# Variants of an antibody Fv against a Mesorhizobium DUF982 protein

The target is a DUF982 domain-containing protein from Mesorhizobium: MPLRWFNPPVYVKTDRPGFRLGISRIDTAAEELLKWSNRGPKWRLAAEACLTAMDGKMPTNDFRVLFEDAAEEEEMLLPD

The starting Fv, with VH and VL each numbered sequentially: VH: QVQLVQSGAEVKKPGASVKVSCKGSGYTFTFHLIHWVRQAPGQRLEWIGEIFPLFRFAKYNQKFKGRVTLTVDISASTAYMELSSLRSEDTAVYYCARAMSFGPIDIWGQGTLVTVSS VL: DVVMTQSPLSLPVTPGEPASISCRSSQSLVLTEDDNGLNWYLQKPGQSPQLLIYGGSSRYSGVPDRFSGSGSGTDFTLKISRVEAEDVGVYYCMQSLKIPPTFGQGTKVEIK

Predicted structure:
Amino acid sequence: MPLRWFNPPVYVKTDRPGFRLGISRIDTAAEELLKWSNRGPKWRLAAEACLTAMDGKMPTNDFRVLFEDAAEEEEMLLPD
Amino acid sequence: QVQLVQSGAEVKKPGASVKVSCKGSGYTFTFHLIHWVRQAPGQRLEWIGEIFPLFRFAKYNQKFKGRVTLTVDISASTAYMELSSLRSEDTAVYYCARAMSFGPIDIWGQGTLVTVSS
Amino acid sequence: DVVMTQSPLSLPVTPGEPASISCRSSQSLVLTEDDNGLNWYLQKPGQSPQLLIYGGSSRYSGVPDRFSGSGSGTDFTLKISRVEAEDVGVYYCMQSLKIPPTFGQGTKVEIK
């Protein structure tokens, strides 16, 4: 499976104050989703979209929007 | 046909460990969460944890933290649950179950009775 | 943890009569306007659970249309329009919105 990238990165919180994690890969985004506890509607859309986007059946920046929404739902999203 | 087949019943002594296997067939094993759920006699169903086989990423109910390990063997389409430091209250039927990818659980294994007695 | 509460816990029924099971959650389970993180399972005697209803009201493939789910938010109902002998067993609601997923106590349906 080829690695799938999106730009710009989505920035999310870390366990260290003042630091942020920039996510640009679908596989890295999927791993972050799986750590989160809120399985709400944005999370579900992003999680299913991971599989579609990794298959190349969704543009990577369309996935980025869904992942950003899931990060906001989990209260993990940080500004660019 | 989608199917989950679990390993057979086990009798263990307190302090031992048990490892239950769960072989999936009839679907793309790596694209579906596998949950583990147990049911002690007369008790509620209780979620133990889940694993996403593609990334081998597991998430656990904190109640079992430090005693349970979930793993997969993707080439064998098999998930495993290992529970250590067994106590008598761990006597239960242990189920593996598949999610509709990341959605609700739709297919359950047949269950594995684990009996912990002196 | 989200607490799931079922009533009644025991439900003796006469074949051909309707049955109704209630499930209440300690938190709202709304996902979308028409979708809730609430599922219903039947565990027949000696068997593993089987999915009946997901999303609060969506019937799983192969489930007879005498089973229906309704409700939203914190209050949900499973109805069996006419109970048959094969419907005996323990019915569970389950929330799948928040980790950890949690189950109700179960409602034992049996023929009286």

All structures and binding outcomes here are computed predictions, and none has been measured.

## 1. VL I99->Y

VL I99, in CDR-L3, makes a backbone-to-backbone hydrogen bond with target S37 and rests its side chain against S37 and R39. With tyrosine here, predicted binding is reduced, and the starting Fv remains the working design. The variant cannot be placed reliably on the target, so it is only an inference that the ring is too bulky for this loop.

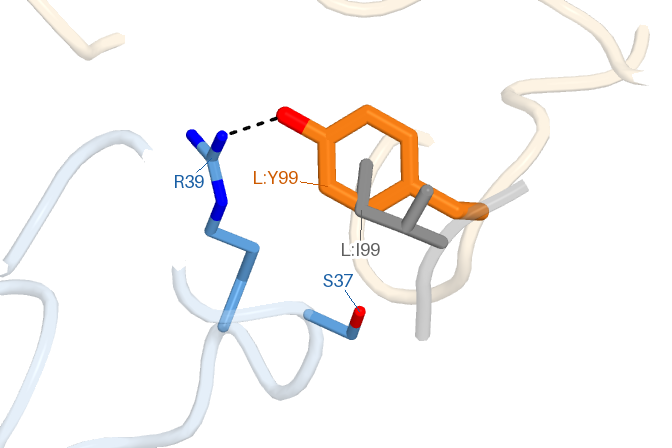
VL I99->Y beside target S37 and R39, with the old side chain in gray, the new one in orange and target residues in blue. Each close-up shows one of several predicted models, with close polar atoms joined by dashes; the text counts only contacts that most of the models share.

## 2. VH F102->G

The ring of VH F102, in CDR-H3, lies against target L34, W43, A47, E48 and L51, a largely hydrophobic helical surface. The glycine variant comes out behind in the prediction and is dropped. Its binding geometry is uncertain, but removing the ring presumably uncovers that surface and may also loosen the loop.

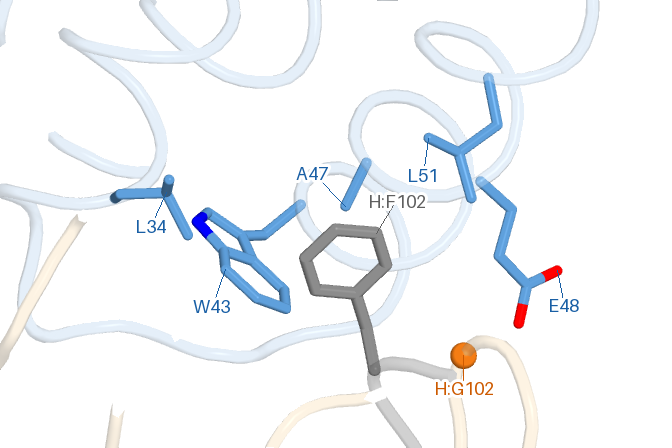
VH F102->G, laid onto the earlier design's pose, with target L34, W43, A47, E48 and L51.

## 3. VL K98->S

VL K98, in CDR-L3, only grazes target S37 and N38. Serine leaves predicted binding essentially unchanged, and the lysine stays. The new residue keeps a faint contact with S37, which suggests that in this pose the long side chain has little to lose.

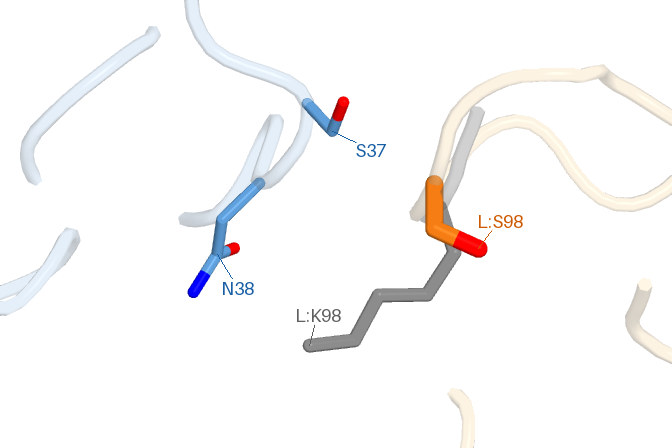
VL K98->S near target S37 and N38.

## 4. VH F55->I

In CDR-H2, VH F55 sits against the target's helical residues D27, A30 and M54. Isoleucine greatly improves predicted binding, and this variant becomes the working design.

VH I55 keeps target D27 and A30 and trades M54 for E31. Its neighbours gain packing too: VH F52 against target L51, VH F57 against target E31, and VH K59 against target K35. The smaller, branched side chain probably lets the whole loop settle more closely onto the helices.

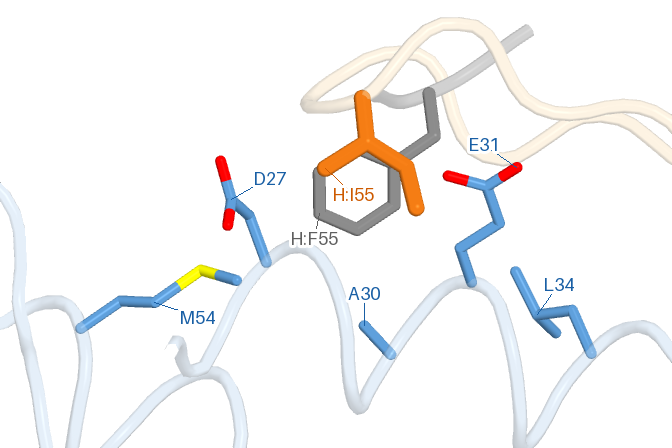
VH F55->I with target D27, A30, E31, L34 and M54.

## 5. VL T32->N

VL T32, in CDR-L1, makes a glancing contact with target P41. The asparagine variant comes out about level in the prediction and is not kept. It has no persistent contact with the target at this position, as one might expect at the rim of an interface.

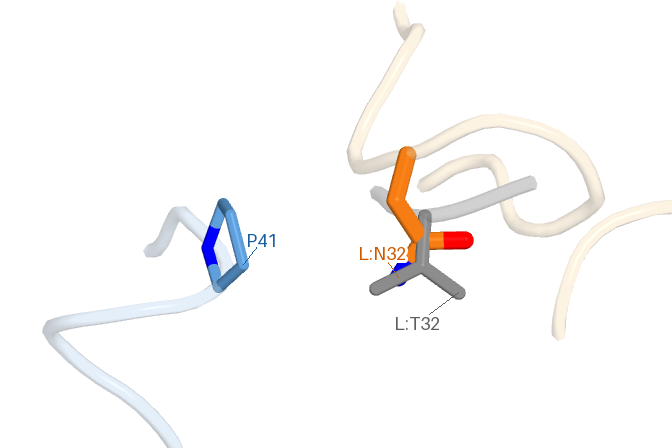
VL T32->N near target P41.

## 6. VL L31->V

The adjacent VL L31 leans on target G40, P41 and R44, where a loop runs into a helix. Predicted binding is about the same with valine, so the working design keeps leucine. Valine still meets P41 and R44 but gives up G40, and VL S96 loses a hydrogen bond to target R44. A smaller aliphatic group seems sufficient here despite those losses.

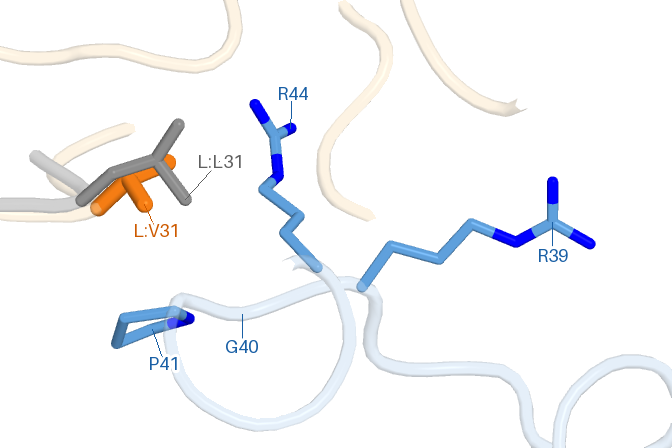
VL L31->V with target R39, G40, P41 and R44.

## 7. VL K98->E

In the current working design, VL K98 lies against target N38 and hydrogen-bonds to it. Reversing its charge with glutamate sharply reduces predicted binding, and the mutation is discarded. No dependable pose emerges. Losing the bond to N38 is a plausible cause, since glutamate cannot replace lysine as a donor, and serine was tolerated in a design that lacked this bond.

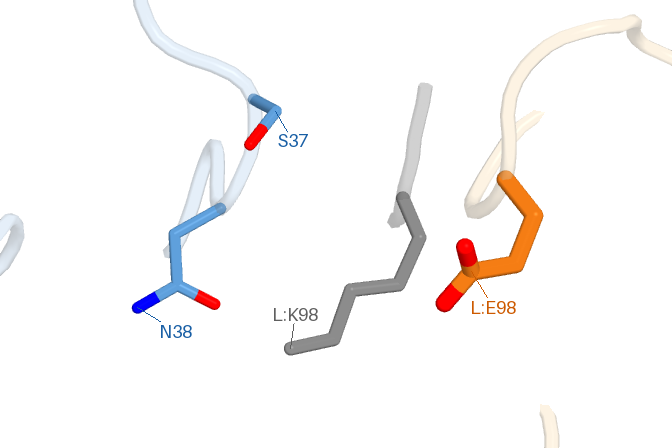
VL K98->E beside target S37 and N38.

## 8. VH F31->N

VH F31, in CDR-H1, contacts target L51. The asparagine variant comes out ahead in the prediction, and the mutation joins VH F55->I in the working design.

Asparagine still reaches L51, while VH F102 gains packing against target E48 and loses it against L34. The contacts do not clearly explain the gain. Possibly a small polar residue suits this spot better than a large ring and gives CDR-H3 room to adjust.

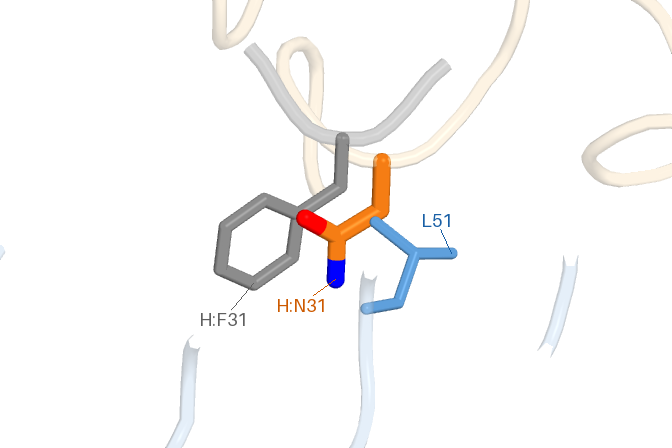
VH F31->N next to target L51.

## 9. VH F52->H

VH F52, in CDR-H2, spans target L34 and L51. Histidine puts the variant far behind in the prediction, so phenylalanine stays.

The histidine retains only L51. Although VH I55 picks up target L34, VH N31 loses target L51 and VH L54 loses target M54. A smaller, more polar ring is probably a poor partner for these leucines, and the disturbance appears to spread to the surrounding packing.

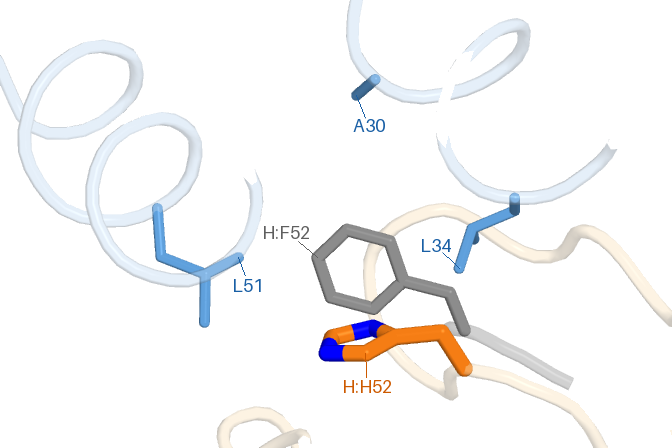
VH F52->H with target A30, L34 and L51.

## 10. VH S101->I

VH S101, in CDR-H3, hydrogen-bonds to target E48. Predicted binding is reduced with isoleucine, and the serine is retained.

Isoleucine gives up that bond and lies against target L34 and A47. VH L54 gains contact with target M1, and VL L31 with target P41, but VH F102 comes away from target W43 and L51. The added hydrophobic contact apparently does not repay a lost hydrogen bond and a less well seated ring.

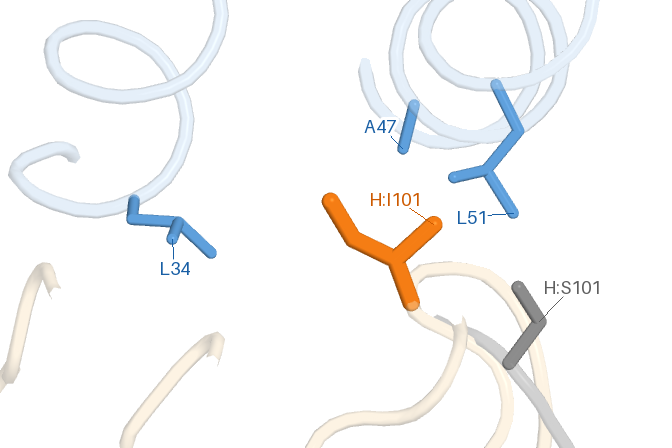
VH S101->I, with the old binder laid onto the new pose, beside target L34, A47 and L51.

## 11. VL K98->E

This mutation now goes into the design carrying VH N31, where VL K98 still touches target N38 and hydrogen-bonds to it. Again the variant falls far behind in the prediction and is set aside. This time there is a pose to inspect: glutamate merely brushes target S37 and has left N38, supporting the idea that the lysine's interaction there matters.

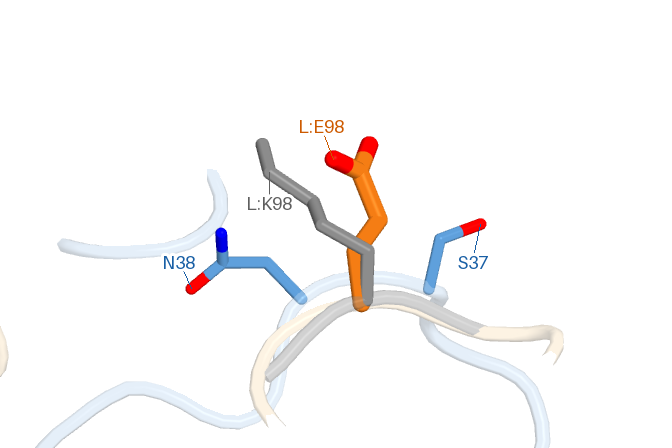
VL K98->E with target S37 and N38.

## 12. VH L33->Q

VH L33, in CDR-H1, is only in marginal contact with target L34 and R39. Glutamine greatly reduces predicted binding and is not carried forward.

The same light contacts persist, and VH F102 loses its packing against target E48. That hardly accounts for so large an effect. The leucine may help support the neighbouring binding loops in a way that a polar amide cannot.

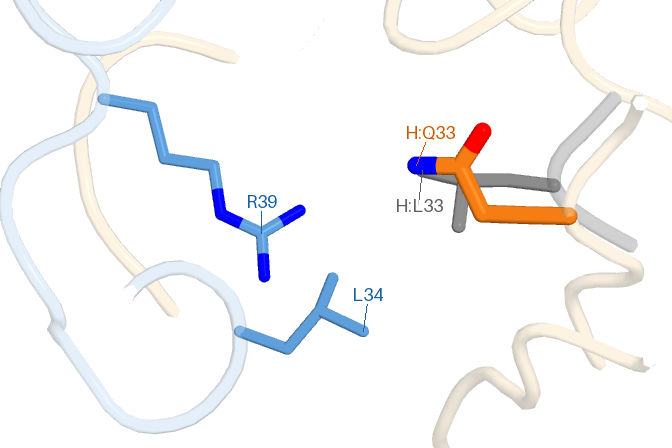
VH L33->Q near target L34 and R39.

## 13. VH F102->K

VH F102 now nestles against target W43, A47, E48 and L51, with a backbone hydrogen bond to E48. With lysine, the variant comes out far behind in the prediction, leaving the working design as it is.

Its placement on the target is unresolved. Lysine could in principle pair with E48, but this result and the glycine result together suggest that the site needs a broad nonpolar face.

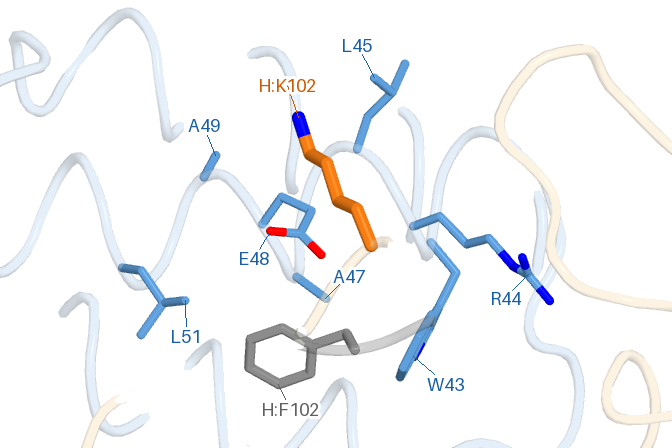
VH F102->K, laid onto the earlier design's pose, with target W43, R44, L45, A47, E48, A49 and L51.

## 14. VL K98->Q

Glutamine puts a neutral amide in place of VL K98, which rests on target N38 and hydrogen-bonds to it. Predicted binding is strongly reduced, and lysine is kept. Glutamine only skims target S37 and N38, without the hydrogen bond. A negative charge is thus not required for the penalty, and the likelier common cause is loss of the hold on N38.

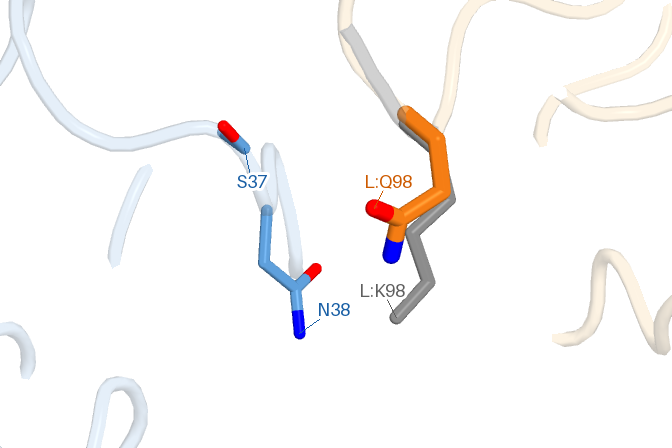
VL K98->Q beside target S37 and N38.

## 15. VL I99->Y

In the working design, as at the start, VL I99 contacts target S37 and R39 and shares a backbone hydrogen bond with S37. Tyrosine here leaves the variant far behind in the prediction, so isoleucine stays.

The tyrosine preserves those contacts and even adds a hydrogen bond to target R39, which also gains packing from VL L97. However, VH K59 now lies close to that arginine. Repulsion between the positive charges, perhaps the price of accommodating the ring, may outweigh the additions.

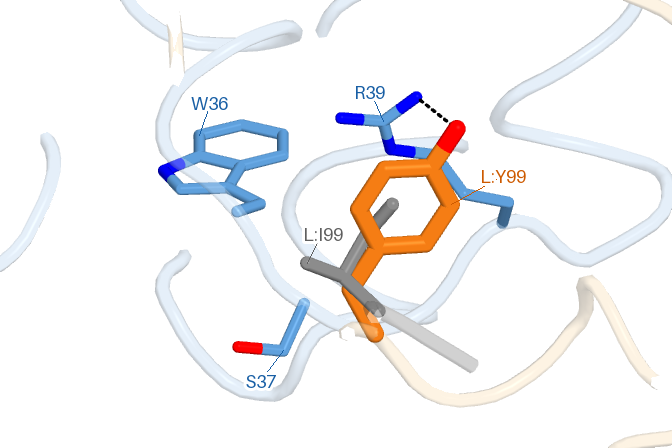
VL I99->Y with target W36, S37 and R39.

## 16. VL S96->D

VL S96, in CDR-L3, has only a slight contact with target R39 in the working design. Aspartate improves predicted binding, and the mutation is carried forward. VL D96 forms both a salt bridge and a backbone hydrogen bond with target R44. The short carboxylate probably secures an arginine that serine engaged in the starting Fv but did not hold consistently.

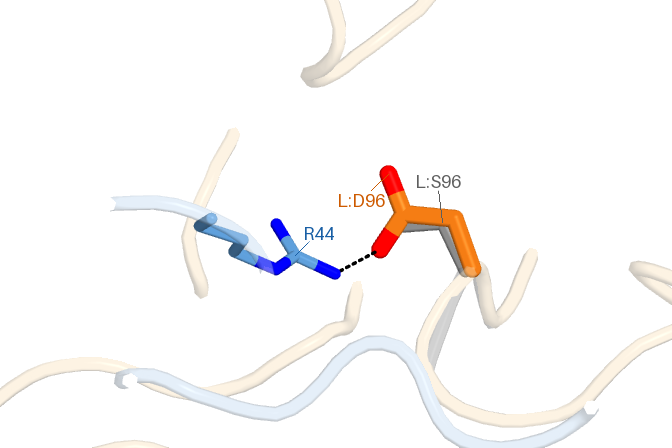
VL S96->D next to target R44.

## 17. VH E50->R

VH E50, in CDR-H2, forms a salt bridge with target R39. Arginine causes a large reduction in predicted binding, and the glutamate stays. The variant has no trustworthy pose, but the likely explanation is that it replaces a complementary charge with a bulky, repelling one.

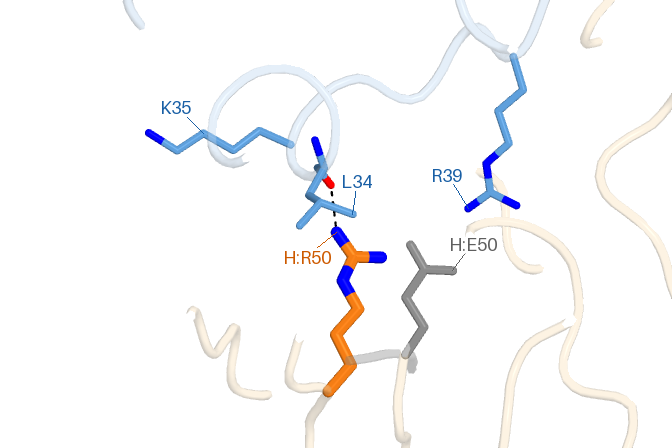
VH E50->R with target L34, K35 and R39.

## The final design and what the target wants

The best design of the series is variant 16, which combines VH F31->N, VH F55->I and VL S96->D. Its interface is modelled with confidence, and its predicted binding is greatly improved over the starting Fv.

Its sequence is: VH: QVQLVQSGAEVKKPGASVKVSCKGSGYTFTNHLIHWVRQAPGQRLEWIGEIFPLIRFAKYNQKFKGRVTLTVDISASTAYMELSSLRSEDTAVYYCARAMSFGPIDIWGQGTLVTVSS VL: DVVMTQSPLSLPVTPGEPASISCRSSQSLVLTEDDNGLNWYLQKPGQSPQLLIYGGSSRYSGVPDRFSGSGSGTDFTLKISRVEAEDVGVYYCMQDLKIPPTFGQGTKVEIK

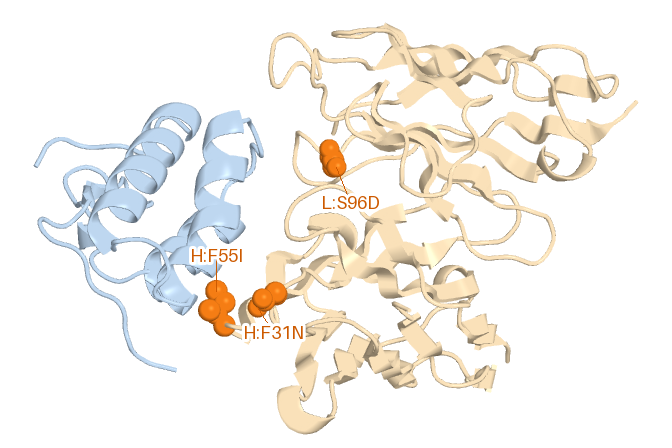
The whole final complex, with the target in pale blue, the binder in pale orange and the side chains that differ from the start as orange spheres.

On the target's helical face, the predictions favor hydrophobic side chains of the proper size: phenylalanine at VH 102 over target W43, A47, E48 and L51, and at VH 52 across target L34 and L51. Nearby they prefer smaller residues to phenylalanine, with isoleucine at VH 55 against target A30 and E31, and asparagine at VH 31 beside target L51. Leucine is preferred to glutamine at VH 33 despite its scant direct contact.

Around that patch they favor matched polar partners: acidic residues at VH 50 and VL 96 for target R39 and R44, serine at VH 101 for target E48, and lysine at VL 98 where it can bond to target N38. The CDR-L3 backbone pairs with target S37 and R39, and isoleucine suits VL 99 better than tyrosine. VL 31 and VL 32 tolerate the modest changes tried.

The predictions disfavor removing the central aromatic rings or making them polar, reversing the charge at VH 50 or VL 98, and adding bulk at VH 101 or VL 99, where the new contacts come with lost interactions or with like charges drawn together.